# Side-chain replacements in a nanobody against a Veillonella PTS EIIA protein

The target was a PTS EIIA type-2 domain-containing protein from Veillonella: MKITDLLKPQSILLNASPTNKADAIYTLGDLMDKGGNLSDKAEYLEAVFAREESGSTGLGDGIATPHAKSAGVKEAGLAAMVVPNGVDFEALDGQPSRLFFMIAAPEGAAIM

The starting nanobody, numbered sequentially along its chain, was: EVQLVESGGGLVQAGGSLRLSCVASGISSNDLIYAWYRQPPGNERDWVATILIGLPAYADSVKGRFTVSRDNAKNTLYLQMNSLEPEDTATYYCWDSFDIIWGQGTLVTVSS

All structures and binding effects described here were computed, not measured.

## S97Q

Binder S97, in CDR3, hydrogen-bonded to target R51 and H67. Against the starting design, its replacement by glutamine was predicted to be worse. The variant could not be placed reliably on the target, perhaps because the longer side chain did not fit.

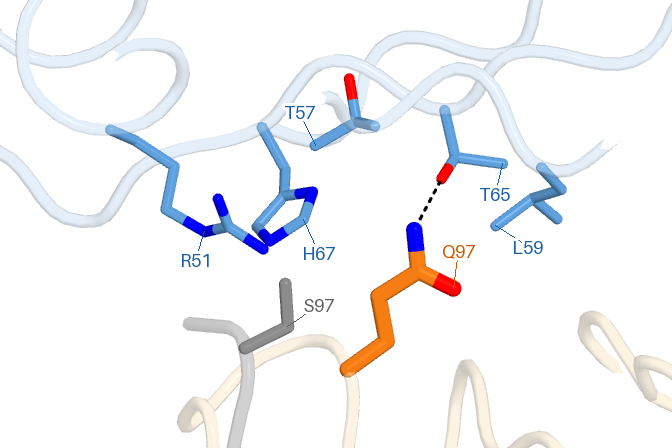
S97Q near target R51 and H67, with the old side chain gray, the new one orange and target residues blue. Only one of the repeated predictions is pictured each time, with dashes for its possible hydrogen bonds; some don't hold up in repeat predictions, and the text doesn't count them.

## G54D

Binder G54, in CDR2, had no consistent contact with the target. The G54D variant was expected to bind far more strongly than the starting design, and became the best design so far. Aspartate lay against target K2 and hydrogen-bonded to the backbone of target I3. This probably anchored the loop, with the acid suiting the nearby lysine.

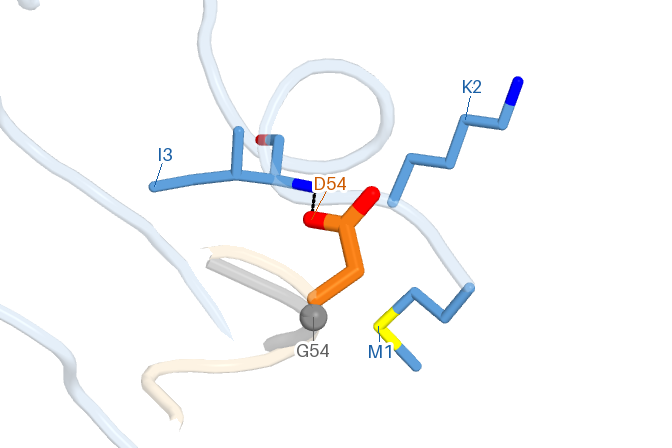
G54D near target M1, K2 and I3, with the old binder laid onto the new pose.

## S97P

Proline replaced binder S97, which now bonded to target R51 and H67 through both side chain and backbone. The replacement was predicted to be detrimental to binding. The backbone bonds survived, but those of the hydroxyl disappeared, as did the salt bridge from binder D31 to target K69. Either loss could have contributed.

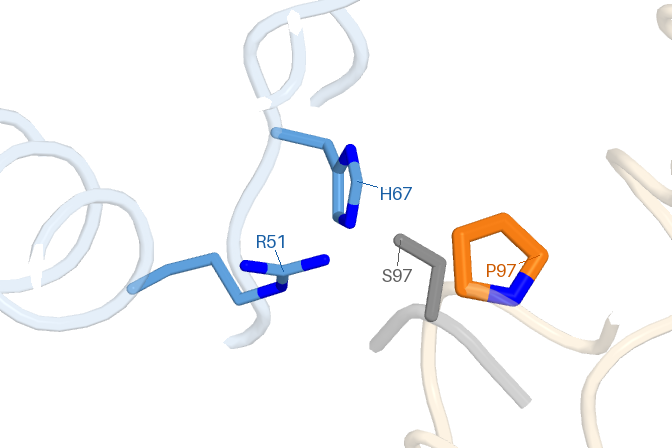
S97P beside target R51 and H67.

## I53F

Binder I53, in CDR2, touched target M1, K2 and I3. The modelled outcome of I53F was a large loss. Phenylalanine reached only target I3, and binder L52 lost target F101 and I103, suggesting that the ring displaced its neighbor from this hydrophobic surface.

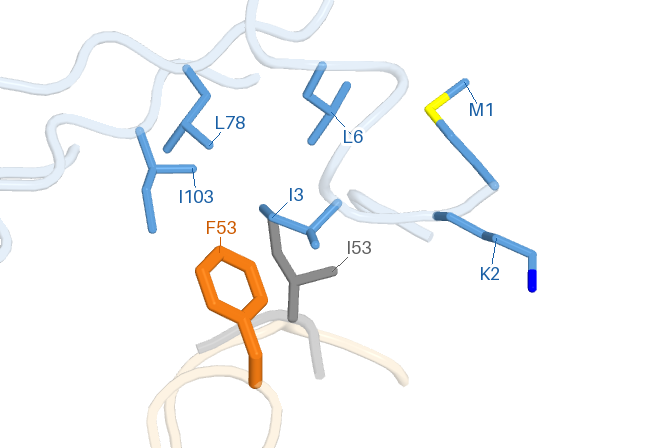
I53F among target M1, K2, I3 and I103.

## D54Y

Tyrosine replaced binder D54, which contacted target K2 and the backbone of I3. Compared with the best design so far, D54Y was predicted to be worse. Tyrosine found no lasting partner, consistent with the aspartate having served as an anchor.

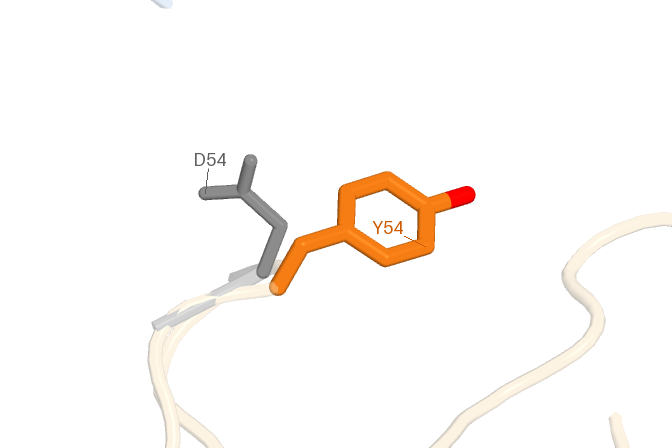
D54Y, with the old binder laid onto the new pose.

## I33Y, T50S, L52I and S97R

Before these replacements, binder I33 in CDR1 touched target H67 and I103. In CDR2, T50 met target L59, and L52 met target I3, T65, F101 and I103. Binder S97 bonded to target R51 and H67. Binding was expected to be far weaker than for the best design so far. No dependable pose emerged, and no single replacement could be blamed.

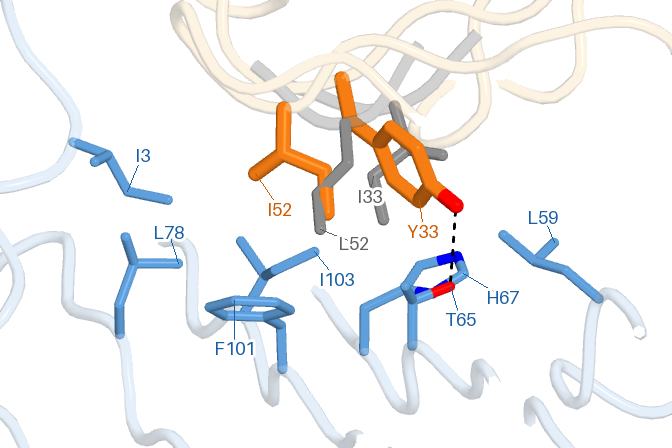
L52I and I33Y near target T65, H67, F101 and I103.

## S97R

Here the only change was arginine for binder S97, the partner of target R51 and H67. It was predicted to be highly detrimental to binding. The pose was again uncertain, plausibly because a long, positive side chain was crowded against target R51. This replacement alone might have accounted for the preceding result.

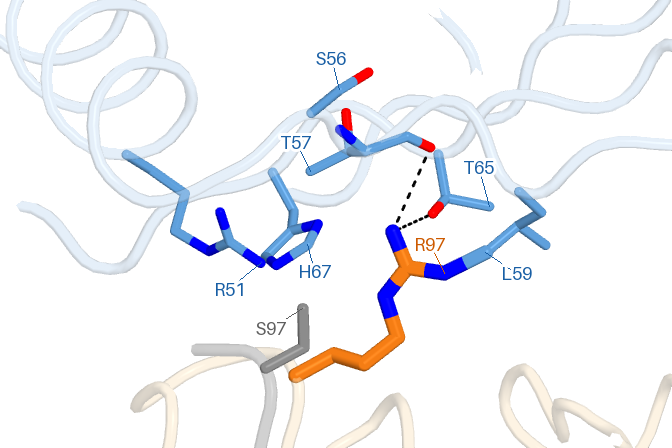
S97R near target R51, T57 and H67.

## S28G, L52I, I53F and I100E

Binder S28, in CDR1, had no regular partner, L52 and I53 covered the patch around target I3, and I100, in CDR3, touched target R51 and S54. The computed outcome of replacing them together was a large loss. Binder E100 gained a hydrogen bond to target S54, but I52 no longer reached target I3, F101 or I103, and binder D54 lost its anchor. A poorly seated CDR2 was a plausible cause.

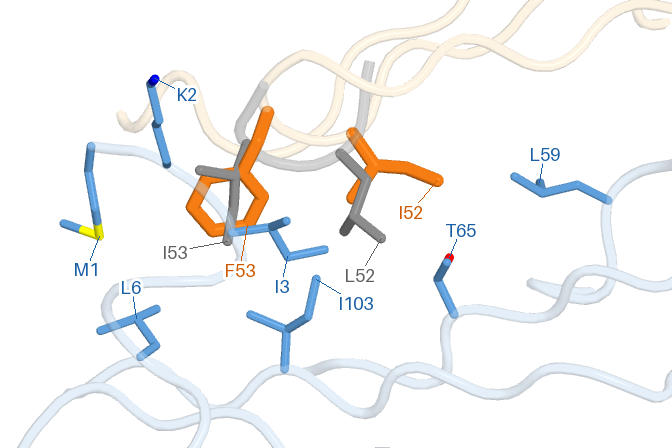
I53F and L52I near target I3, L6, L59 and T65.

## I33L

Leucine replaced binder I33, which rested on target H67 and I103. The variant was predicted to be about equivalent to the best design so far, and was not retained. Leucine kept only target H67, while binder I53 gained target L6 and L78, so small gains and losses may have cancelled.

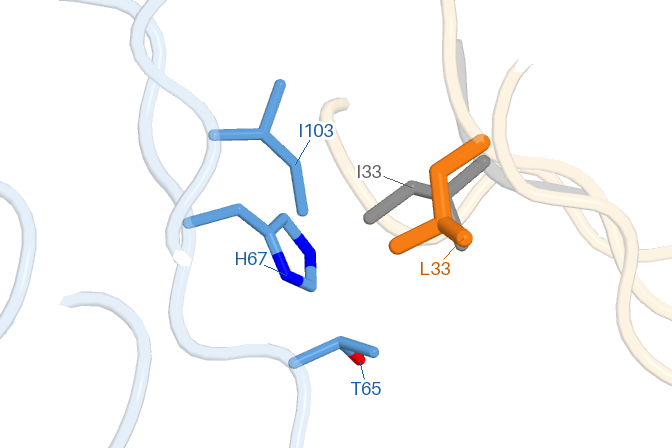
I33L beside target T65, H67 and I103.

## I27L, L32P, A57L and I100V

In CDR1, binder I27 grazed target K69 and A110, and L32 touched target I103. Binder A57, in CDR2, brushed target L59 and I63, while I100 met target R51 and S54. The variant was expected to bind far more strongly, and became the best design so far.

Binder P32 reached target I111 as well as I103, L57 settled against target I63, V100 kept its predecessor's partners, and L27 made no stable contact. Broader hydrophobic packing probably helped, although no replacement was tested alone.

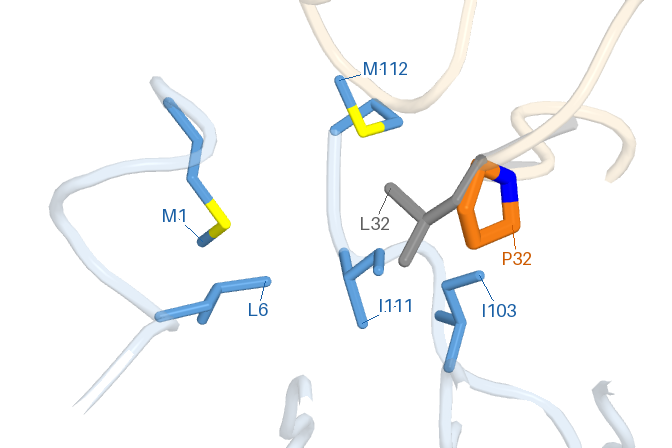
L32P near target I103, I111 and M112.

## L52V

Binder L52 spanned target I3, T65, F101 and I103. Shortening it to valine was predicted to be highly detrimental. Only the contact with target I103 remained, which suggested that the patch was underfilled in this design.

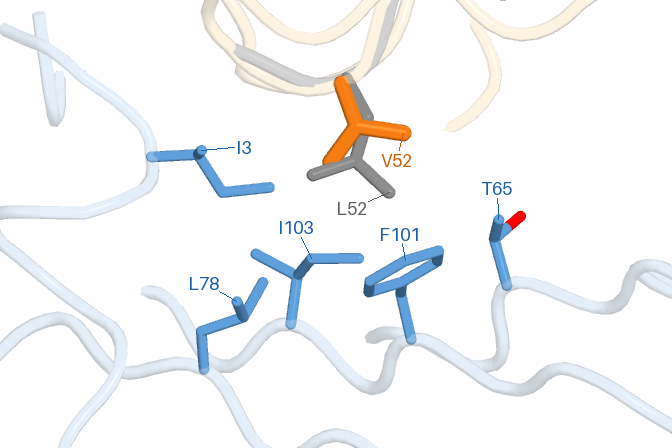
L52V among target I3, T65, F101 and I103.

## S97P

Proline was tried again at binder S97, which still bonded to target R51 and H67. The modelled outcome for binding was a loss. Once more only the backbone bonds persisted, supporting a role for the serine hydroxyl.

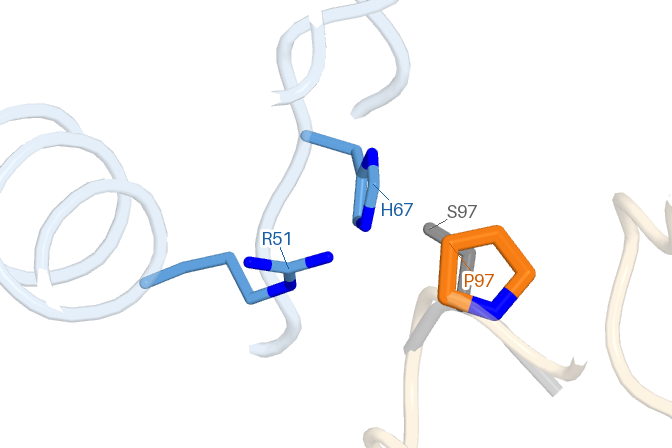
S97P with target R51 and H67.

## D31F, I53H, L55P and S97N

Binder D31 formed a salt bridge with target K69, I53 touched the target's N-terminal residues and M112, L55 met target I3 and F101, and S97 bonded to target R51 and H67. Against the best design so far, the variant was predicted to be far worse. It had no reliable pose, so contacts could not explain the result.

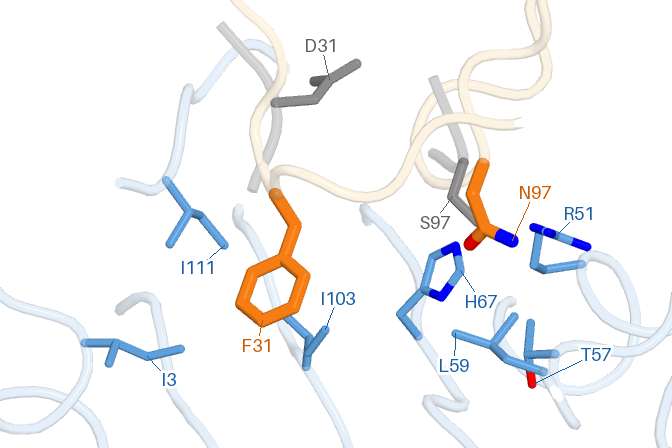
S97N and D31F near target R51, H67 and I111.

## F98T

Binder F98, in CDR3, lay across target H67, A68, K69 and I103. With threonine there, binding was expected to be far weaker. The small polar side chain touched only target K69, apparently unable to cover the strand surface as the ring had.

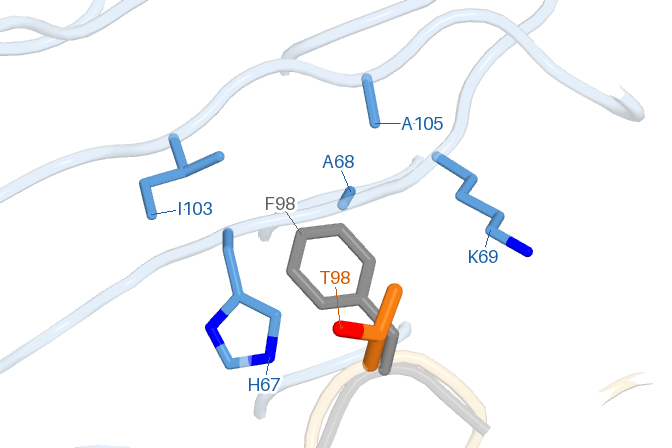
F98T beside target H67, A68, K69 and I103.

## T50F

Phenylalanine replaced binder T50, which touched target L59. The computed outcome was a large loss. The ring still met that leucine, but binder framework residues Y37, W47 and D60 lost interactions with target L92, L59 and D61, respectively. The added bulk may have pushed the framework away.

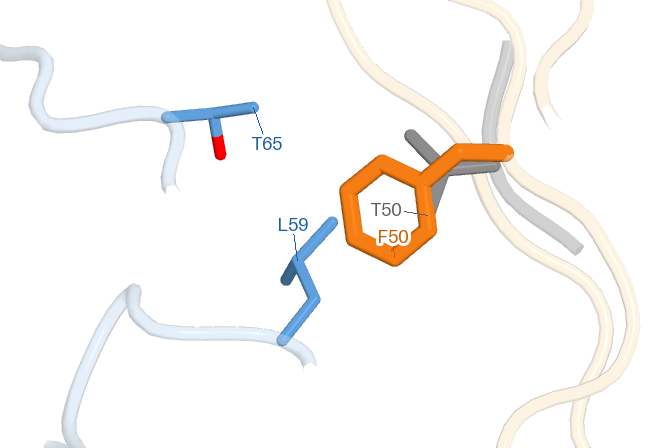
T50F beside target L59 and T65.

## P32S, L55N, S97A and V100I

Binder P32 touched target I103 and I111, L55 met target I3 and F101, and S97 and V100 both contacted target R51. Together, the replacements were predicted to be highly detrimental. No trustworthy pose resulted. Making hydrophobic positions polar and removing the hydroxyl at 97 could both have contributed.

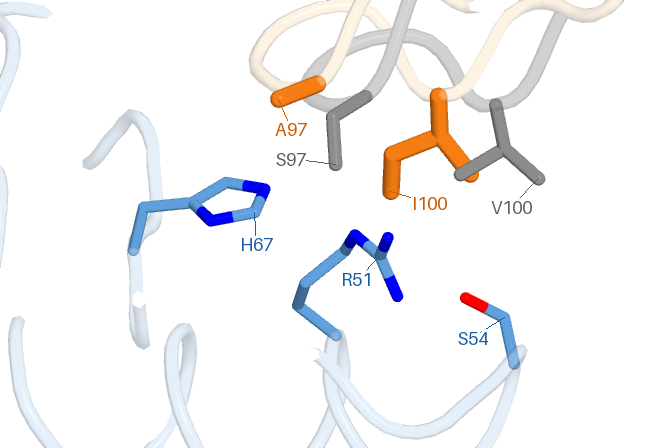
S97A and V100I near target R51, S54 and H67.

## I33E, L52V, I53F and V100Q

Binder I33 touched target H67 and I103, L52 and I53 covered the patch around target I3, and V100 met target R51 and S54. The predicted outcome was an improvement, making this the best design so far.

Binder E33 hydrogen-bonded to target T65 and H67, and Q100 to target S54, while F53 nestled among target L6, L78, I103 and I111. L52V and I53F had each been very unfavorable alone in earlier designs. The smaller valine may have made room for the ring, but the new hydrogen bonds could also have supplied the gain.

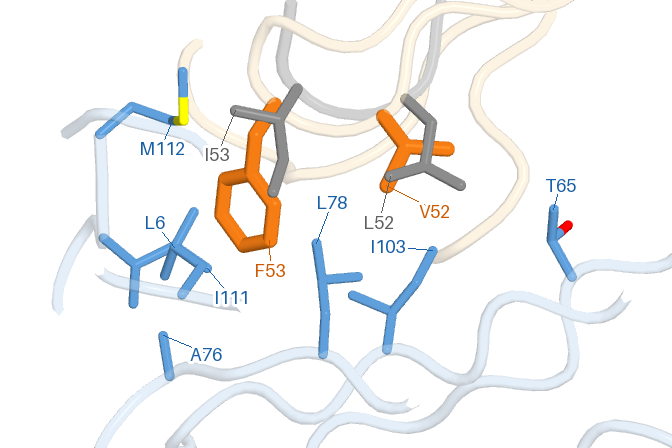
I53F and L52V among target L6, L78, I103 and I111.

## D31E, E33L, T50I and S97L

Binder D31 paired with target K69, T50 touched target L59, and E33 and S97 supplied hydrogen bonds around target H67. Against the best design so far, the variant was predicted to be far worse. Binder E31 kept the salt bridge and I50 still met target L59, but the leucines offered only nonpolar contact. The missing hydrogen bonds were a likely cause.

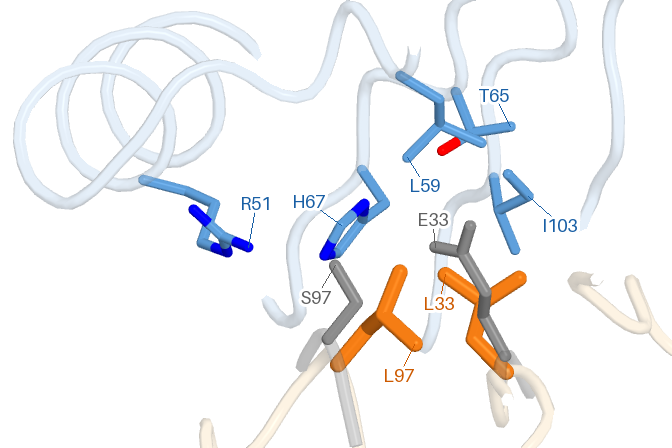
E33L and S97L near target R51, T65 and H67.

## What the target wants from a binder

The best design overall carried I27L, L32P, I33E, L52V, I53F, G54D, A57L and I100Q. It had a confidently modelled interface and was predicted to bind far better than the starting nanobody.

Its sequence was: EVQLVESGGGLVQAGGSLRLSCVASGLSSNDPEYAWYRQPPGNERDWVATIVFDLPLYADSVKGRFTVSRDNAKNTLYLQMNSLEPEDTATYYCWDSFDQIWGQGTLVTVSS

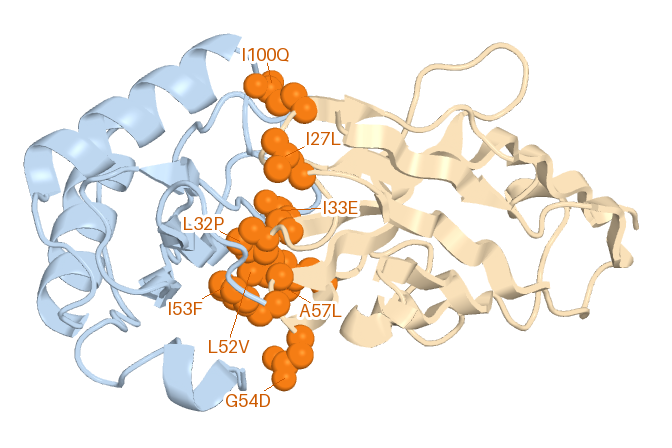
The final complex, with the target pale blue, the binder pale orange and side chains that differ from the start as orange spheres.

Around target R51 and H67, the predictions favored a small hydrogen-bonding side chain at binder position 97 beside an aromatic ring at 98. Every variant lacking S97 fared worse. Nearby, binder D31 offered an acid to target K69, while E33 and Q100 added hydrogen bonds whose separate value was not established.

On the target's hydrophobic surface, including I3, L6, F101, I103 and I111, the predictions favored nonpolar residues at binder positions 32, 52, 53, 55 and 57. Positions 52 and 53 seemed best chosen together, as leucine with isoleucine or valine with phenylalanine. Aspartate was preferred to glycine or tyrosine at 54, although its contacts were not evident in the final interface.

The predictions argued against bulk or proline at binder position 97, a large ring at 50, loss of the ring at 98, and shortening 52 or enlarging 53 in isolation.